Target: uncharacterized protein AF_1993 from Archaeoglobus fulgidus (possibly a single domain of it).

Target sequence: NYYYEANYDKELVAYDEGVFNDRVHFTSELLGPGTYRIIAGGTGIVEDIEIIDRSGNVVAKHEDTTNLLYGSSNSFVVRVNYAPPNPGEEYEATIEIYRYVEK

Starting minibinder: SKVRITIKIEADSPEEAKKLLEEILKFALELARKLGIRVRYRIKIEDGTIEIEIFVEAEDPEVAREFAKKIEQLAREIADQMGVKVEITIEVE

Folding the sequences together gives this model.
């Protein structure tokens, strides 16, 4: 099931990690058109992955995965929302975003 | 105007499903560029199936409808040539 990864080069375009004890979010820089893999991880709860258009509107909200394969013909921003697994508990949050390029 | 095209691909092999997906995306992006419209898409990969949701926003409803019909026609044509089963749903806002 790695058809995109086996046949395309991918480029890491965003990475962040941190340790938190409260709700936080990660917001990417504006990403250009293309196909992306968005991987949210760590020891906390990933509540959702939001897609935000250039005007600042949330155009999609994904609550069903932490490994999202998504693309657009236009620029967009990714926002990932995290929560502690238990109130006040320290947790790690990570985000990796890759852009797929041909050849 | 907003249109959502959902294409569920049921293929015997990952290679067949990938080929159809790539043809659909290539065509969709090229058509969107020619029509001056914006598209977004999400790809879901599960054992034995690939699903792509294509979201179209166009100011002219006729353009969005034309896009959706052309994508459906292409997807069905290639699926038939490959012997691959597809389910296609078009939803108009």
């Amino acid at each position: 099931n790695y058809y995109y990864e086996a046949n395309y080069d991918k480029e890491l375009v965003a990475y962040d990690e941190g340790v938190f004890n409260d709700r936080v979010h990660f917001t990417s820089e504006l990403l250009g058109p293309g196909t992306y893999r968005i991987i949210a991880g760590g020891t906390g709860i990933v509540e959702d992955i939001e897609i935000i258009d250039r005007s600042g509107n949330v155009v999609a909200k994904h609550e069903d995965t932490t490994n999202l394969l998504y693309g657009s013909s236009n620029s967009f921003v990714v926002r990932v929302n995290y929560a502690p697994p238990n109130p006040g508990e320290e947790y790690e949050a990570t985000i990796e975003i890759y852009r797929y390029v041909e050849k | 105007s907003k249109v959502r095209i959902t294409i569920k691909i049921e293929a015997d092999s990952p290679e067949e499903a990938k080929k159809l997906l790539e043809e659909i995306l290539k065509f969709a992006l090229e058509l969107a560029r020619k029509l001056g419209i914006r598209v977004r898409y999400r790809i879901k990969i599960e054992d034995g199936t690939i699903e792509i949701e294509i979201f179209v926003e166009a100011e002219d409803p006729e353009v969005a409808r034309e896009f959706a019909k052309k994508i459906e026609q292409l997807a069905r044509e290639i699926a038939d040539q490959m012997g691959v089963k597809v389910e296609i749903t078009i939803e108009v806002e």

All structures here were modeled, so every effect on binding is a prediction, not a measurement.

## Candidate 1

R38T and E57Y together improved predicted binding over the starting design. On the binder's second strand, Arg38 had rested against target Asn74, whereas the shorter threonine hydrogen-bonded to it. On the third strand, Tyr57 grazed target Val59, where glutamate had made no lasting contact. Binder Arg40 lost its hydrogen bond to target Tyr70. Neither change could be credited alone, and both passed into the new parent.

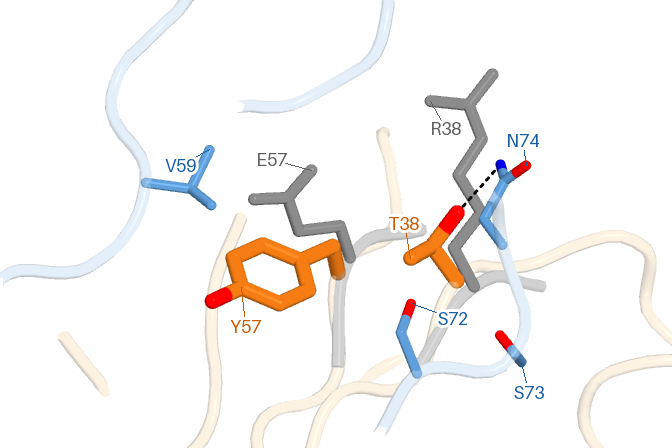
R38T and E57Y near target Val59, Ser72, Ser73 and Asn74, with old side chains in gray, new ones in orange and target residues in blue. These views use one predicted model apiece and draw its polar contacts as dashes; a bond that most other predictions lack is treated as absent in the text.

## Candidate 2

I37Y, paired with the reversion Y57E, left predicted binding essentially unchanged. At binder loop position 37, tyrosine only brushed target Ser73, as isoleucine had, so the larger ring apparently found no extra surface. Glu57 gave up the faint contact with target Val59. The parent was kept.

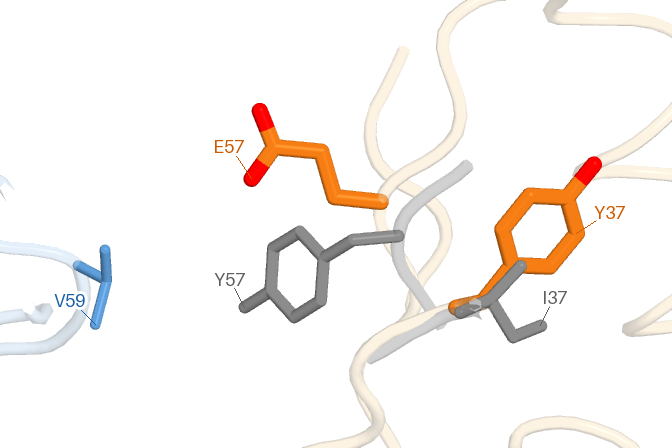
I37Y and Y57E, with target Val59.

## Candidate 3

Y41S was predicted to diminish binding severely. Tyr41, on the binder's second strand, had lain against target Thr35, Gly71 and Ser72, hydrogen-bonded to Thr35 and paired its backbone with Gly71. With serine, the binder could not be placed reliably on the target. Serine retains a hydroxyl and the same backbone groups, which suggests that the ring's reach and packing surface were what mattered. The change was dropped.

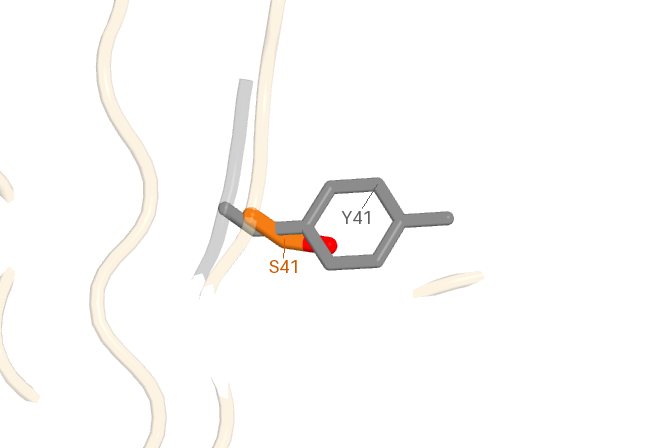
Y41S, with the parent overlaid on the new pose and no target residue near enough to draw.

## Candidate 4

Y57Q boosted predicted binding and was carried forward. The binder's third-strand tyrosine had only skimmed target Val59, and glutamine made no persistent contact, so the contacts did not explain the gain.

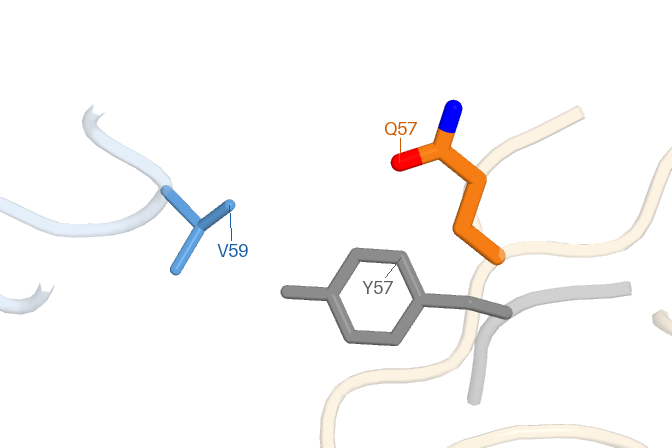
Y57Q, with target Val59.

## Candidate 5

With F55M and Q57E, both on the third strand, predicted binding stayed about level. Met55 lightly touched target Tyr70, unlike the phenylalanine, and position 57 stayed off the interface. Binder Glu15 gained a hydrogen bond to target Tyr2, and binder Lys18 to target Asn7 and the Tyr3 backbone. However, the binder's first helix lost contacts with target Tyr8 and Ser73, perhaps offsetting those gains. The parent stood.

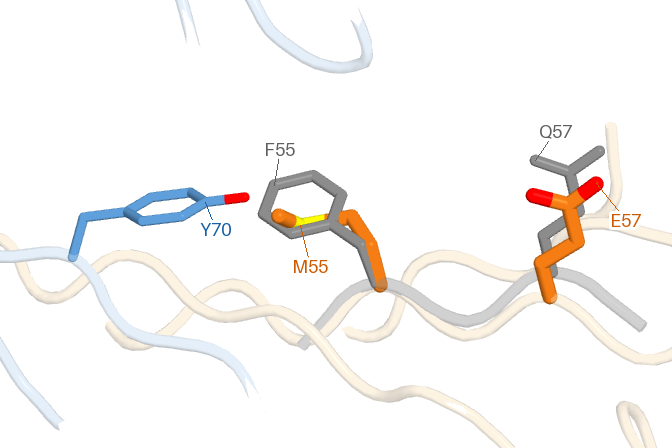
F55M and Q57E, with target Tyr70.

## Candidate 6

Combining L25F with Q57E greatly reduced predicted binding, and the pair was discarded. In the first helix, Leu25 had made no stable target contact, and phenylalanine only just reached target Tyr4. Glu57 touched nothing on the target. Binder Leu21 came to rest on target Tyr3, but binder Lys18 and Glu22 let go of target Tyr8, and binder Leu29 left target Ser73. The bulky ring may have shifted the helix, although candidate 5 lost those same contacts without penalty.

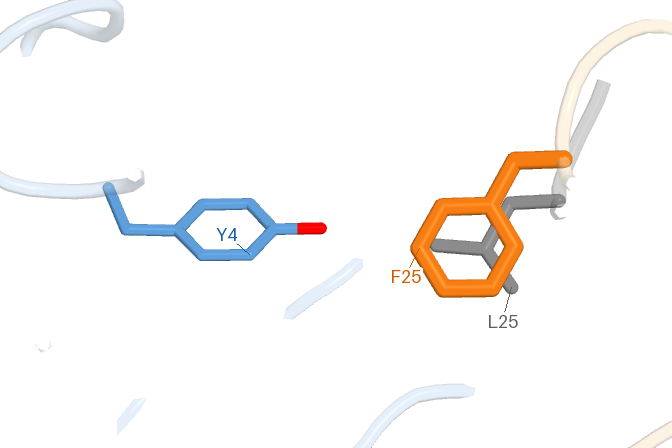
L25F, with target Tyr4.

## Candidate 7

D47N, T49K and Q57E were predicted to diminish binding slightly. Loop position 47 and third-strand positions 49 and 57 had no lasting target contact before or after. Elsewhere, binder Pro14 lost its packing against target Tyr3, and binder Lys18 against target Tyr8. All three changes altered charge, so an indirect effect was plausible, but none could be singled out. The parent was retained.

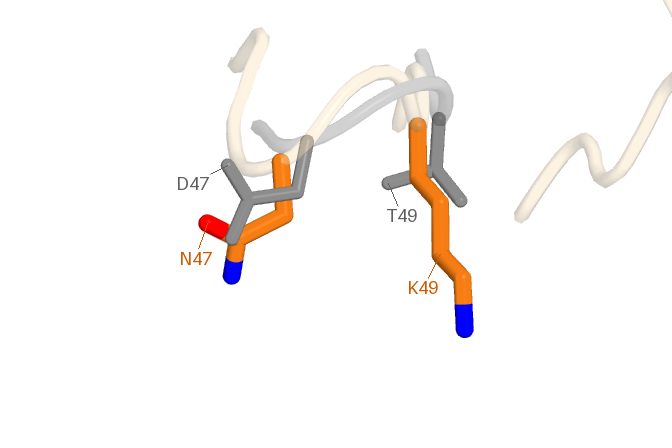
D47N and T49K, with no target residue within drawing range.

## Candidate 8

After A11G, A17L and Q57E, predicted binding was reduced. Leu17, in the first helix, touched target Tyr3 as marginally as alanine had, while loop position 11 and strand position 57 stayed clear of the target. Binder Ile45 gained contact with target Tyr3, but binder Thr38 lost its hydrogen bond to target Asn74. Glycine may also have loosened the loop, though it was not tested alone. None of the changes was kept.

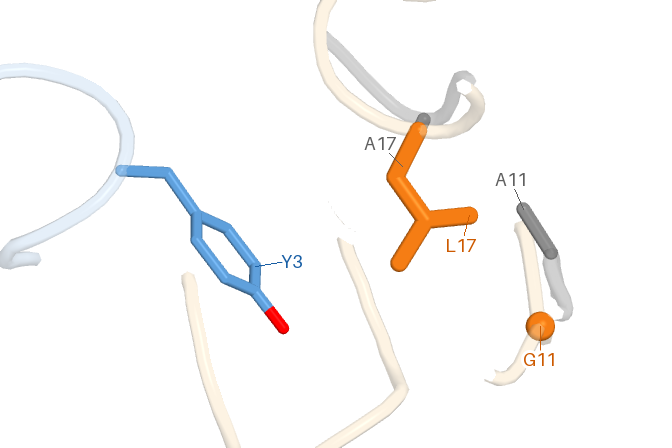
A17L and A11G, with target Tyr3.

## Candidate 9

K18L, T38I and Q57E were predicted to boost binding. In the first helix, Lys18 had lain against target Asn7 and Tyr8. Leucine kept both contacts and added target Tyr3 and Tyr4, plausibly because a nonpolar side chain suits these aromatic rings. Ile38 still packed against target Asn74, without threonine's hydrogen bond, and position 57 remained out of contact. The contacts pointed to Leu18, but its share was not isolated. All three changes entered the parent.

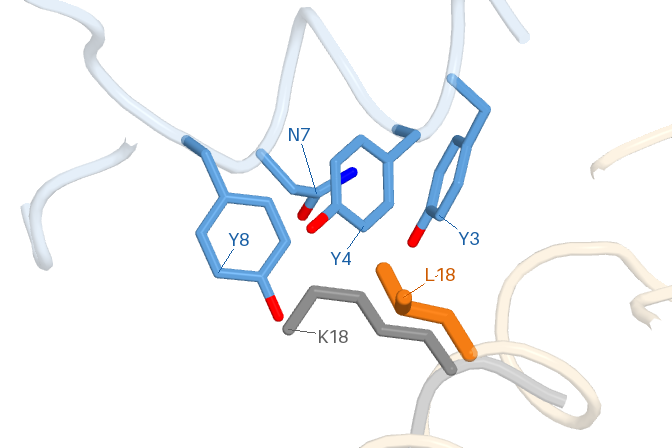
K18L, with target Tyr3, Tyr4, Asn7 and Tyr8.

## Candidate 10

K26R and I50F made no appreciable difference to predicted binding. Neither position 26 in the first helix nor position 50 in the third strand engaged the target, before or after. The helix lost some packing against target Tyr3, Asn7 and Ser73, at no evident net cost. The parent stayed in place.

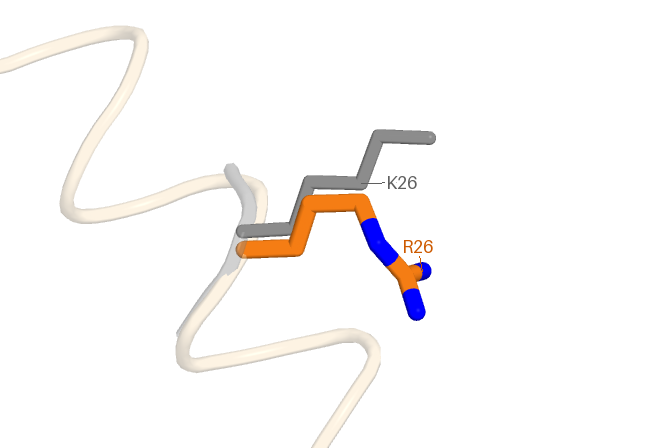
K26R, with no target residue close enough to show.

## Candidate 11

L18F, K26R and I50F improved predicted binding, and this candidate became the parent. Phe18 packed against target Tyr3, Tyr4 and Asn7, giving up leucine's contact with Tyr8. Phe50 now met target Tyr3 as well, while Arg26 stayed off the interface. Binder Tyr41 gained a hydrogen bond to the backbone of target Gly34, binder Arg42 traded packing on target His62 for a hydrogen bond, and binder Ile43 picked up target Tyr4.

Only L18F separated this candidate from candidate 10, so it made the difference in this background. Its ring probably fitted the target's tyrosines better than leucine did. Whether it needed Phe50 or Arg26 alongside was not tested.

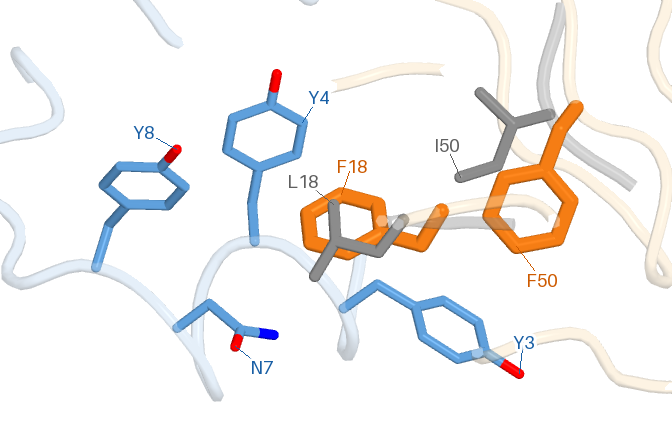
L18F and I50F, with target Tyr3, Tyr4, Asn7 and Tyr8.

## Candidate 12

With I38F and F55W, predicted binding was effectively unchanged. Phe38 lay against target Asn74 as isoleucine had. Trp55 reached the edge of target His62 and Tyr70, where phenylalanine had made no steady contact. Hydrogen bonds appeared from binder Val39 and Arg40 to target Ser72 and Tyr70, respectively, but the first helix lost packing against target Tyr8 and Ser73. The larger rings were not adopted.

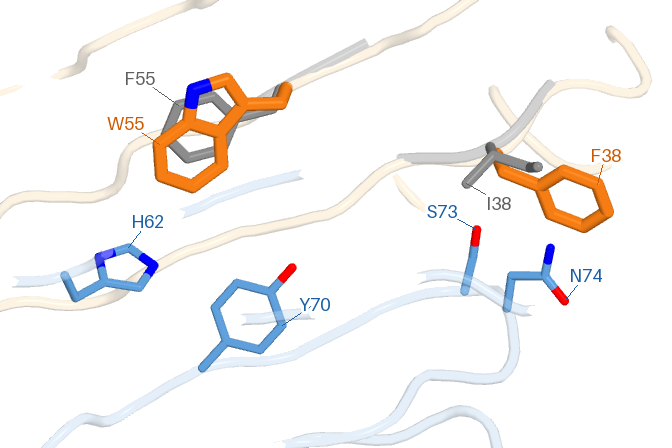
I38F and F55W, with target His62, Tyr70, Ser73 and Asn74.

## Candidate 13

Y41R sharply reduced predicted binding. The binder's tyrosine had hydrogen-bonded to target Gly34, Thr35 and Gly71 while covering Thr35, Gly71 and Ser72. With arginine, no dependable bound arrangement emerged. Arginine is long and can donate hydrogen bonds, but it is also flexible and charged. Taken with Y41S, this suggested that the patch of small target residues favors a flat, neutral ring. Tyr41 stayed.

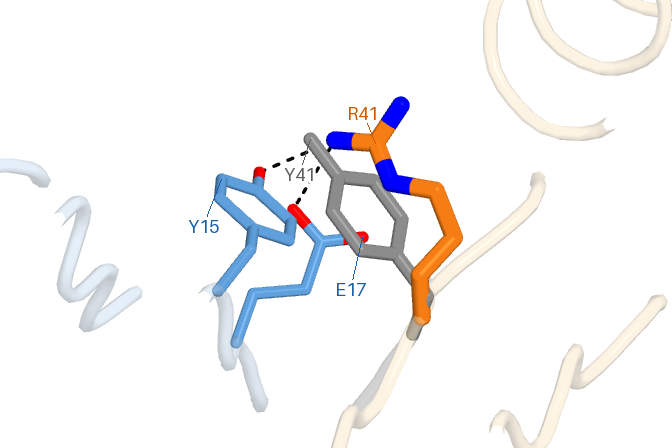
Y41R, with the parent superimposed on the new pose and target Tyr15 and Glu17 drawn.

## Candidate 14

K19R, I38F and V39I left predicted binding about where it was. Position 19 in the first helix made no lasting target contact with either side chain. Phe38 extended its packing from target Asn74 to Ser73. Ile39 preserved valine's backbone pairing with target Ser73 and added a backbone hydrogen bond to Ser72. Binder Arg40 and Arg42 also gained contacts with target Tyr70. These additions brought no clear benefit, and the parent was kept.

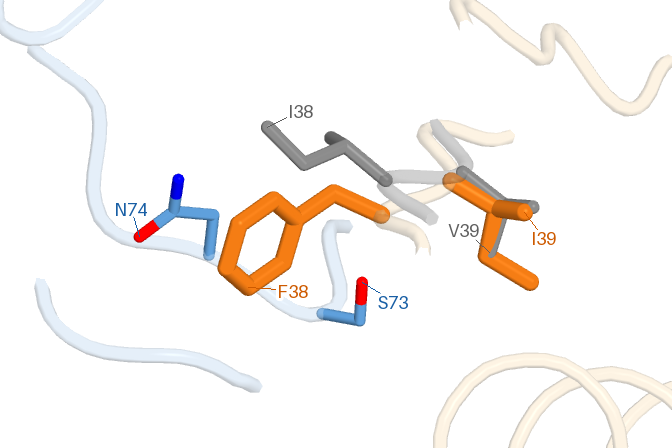
V39I and I38F, with target Ser73 and Asn74.

## Candidate 15

T49R was neutral for predicted binding and was not taken forward. Neither threonine nor arginine at this third-strand position held a contact with the target, consistent with that indifference.

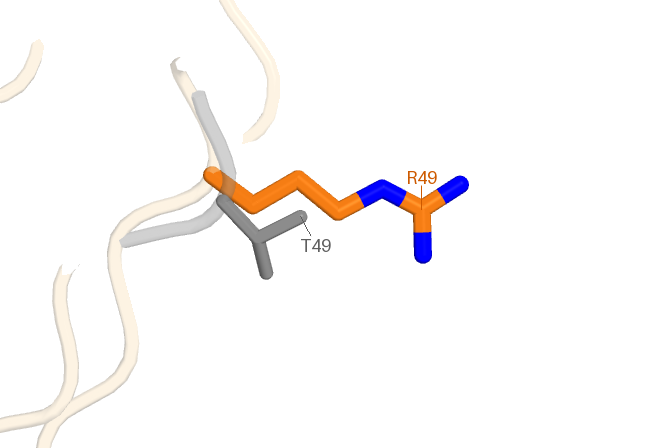
T49R, with no target residue near enough to appear.

## Candidate 16

I38F alone left predicted binding much the same. Phenylalanine rested on target Asn74 just as isoleucine had. Binder Arg40 gained a hydrogen bond to target Tyr70, while binder Leu29 lost contact with target Ser73. As in candidates 12 and 14, extra bulk at position 38 seemed tolerated but unrewarded, and the parent remained.

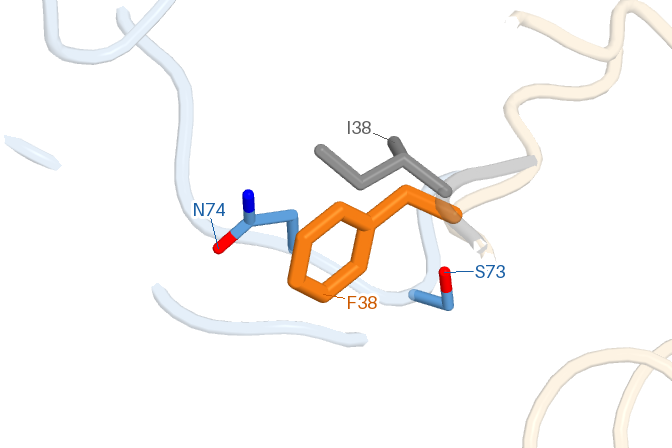
I38F, with target Ser73 and Asn74.

## Final design

Candidate 11 was the best overall, with a confidently modeled interface and greatly improved predicted binding relative to the start. Its net changes were K18F, K26R, R38I and I50F, position 57 having returned to glutamate.

Final sequence: SKVRITIKIEADSPEEAFKLLEEILRFALELARKLGIIVRYRIKIEDGTFEIEIFVEAEDPEVAREFAKKIEQLAREIADQMGVKVEITIEVE

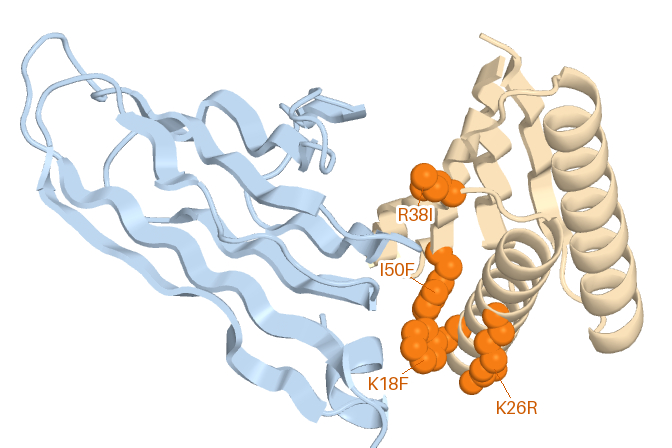
The final complex, with the target in pale blue, the binder in pale orange and side chains that differ from the start as orange spheres.

## What the predictions favored

The predictions favored a binder strand whose backbone paired, through Val39, Tyr41 and Ile43, with target Ser73, Gly71 and Leu69. Tyrosine at binder position 41 appeared central. Beside it, binder Arg40 lay across target Val59 and Tyr70, and binder Arg42 formed a salt bridge with target Asp64, though neither was varied. At position 38, isoleucine and phenylalanine served about equally against target Asn74.

Around target Tyr3 and Tyr4, the models favored nonpolar and especially aromatic side chains: binder Phe18, accompanied by Pro14, Ile43, Ile45 and Phe50. Binder Glu22 supplied a hydrogen bond to nearby target Tyr8.

Larger side chains at binder positions 37, 38, 49 and 55 brought no predicted gain in the combinations tried. The predictions argued against the sets containing A11G with A17L and, mildly, D47N with T49K. They argued most strongly against L25F with Q57E, and against replacing Tyr41 with serine or arginine.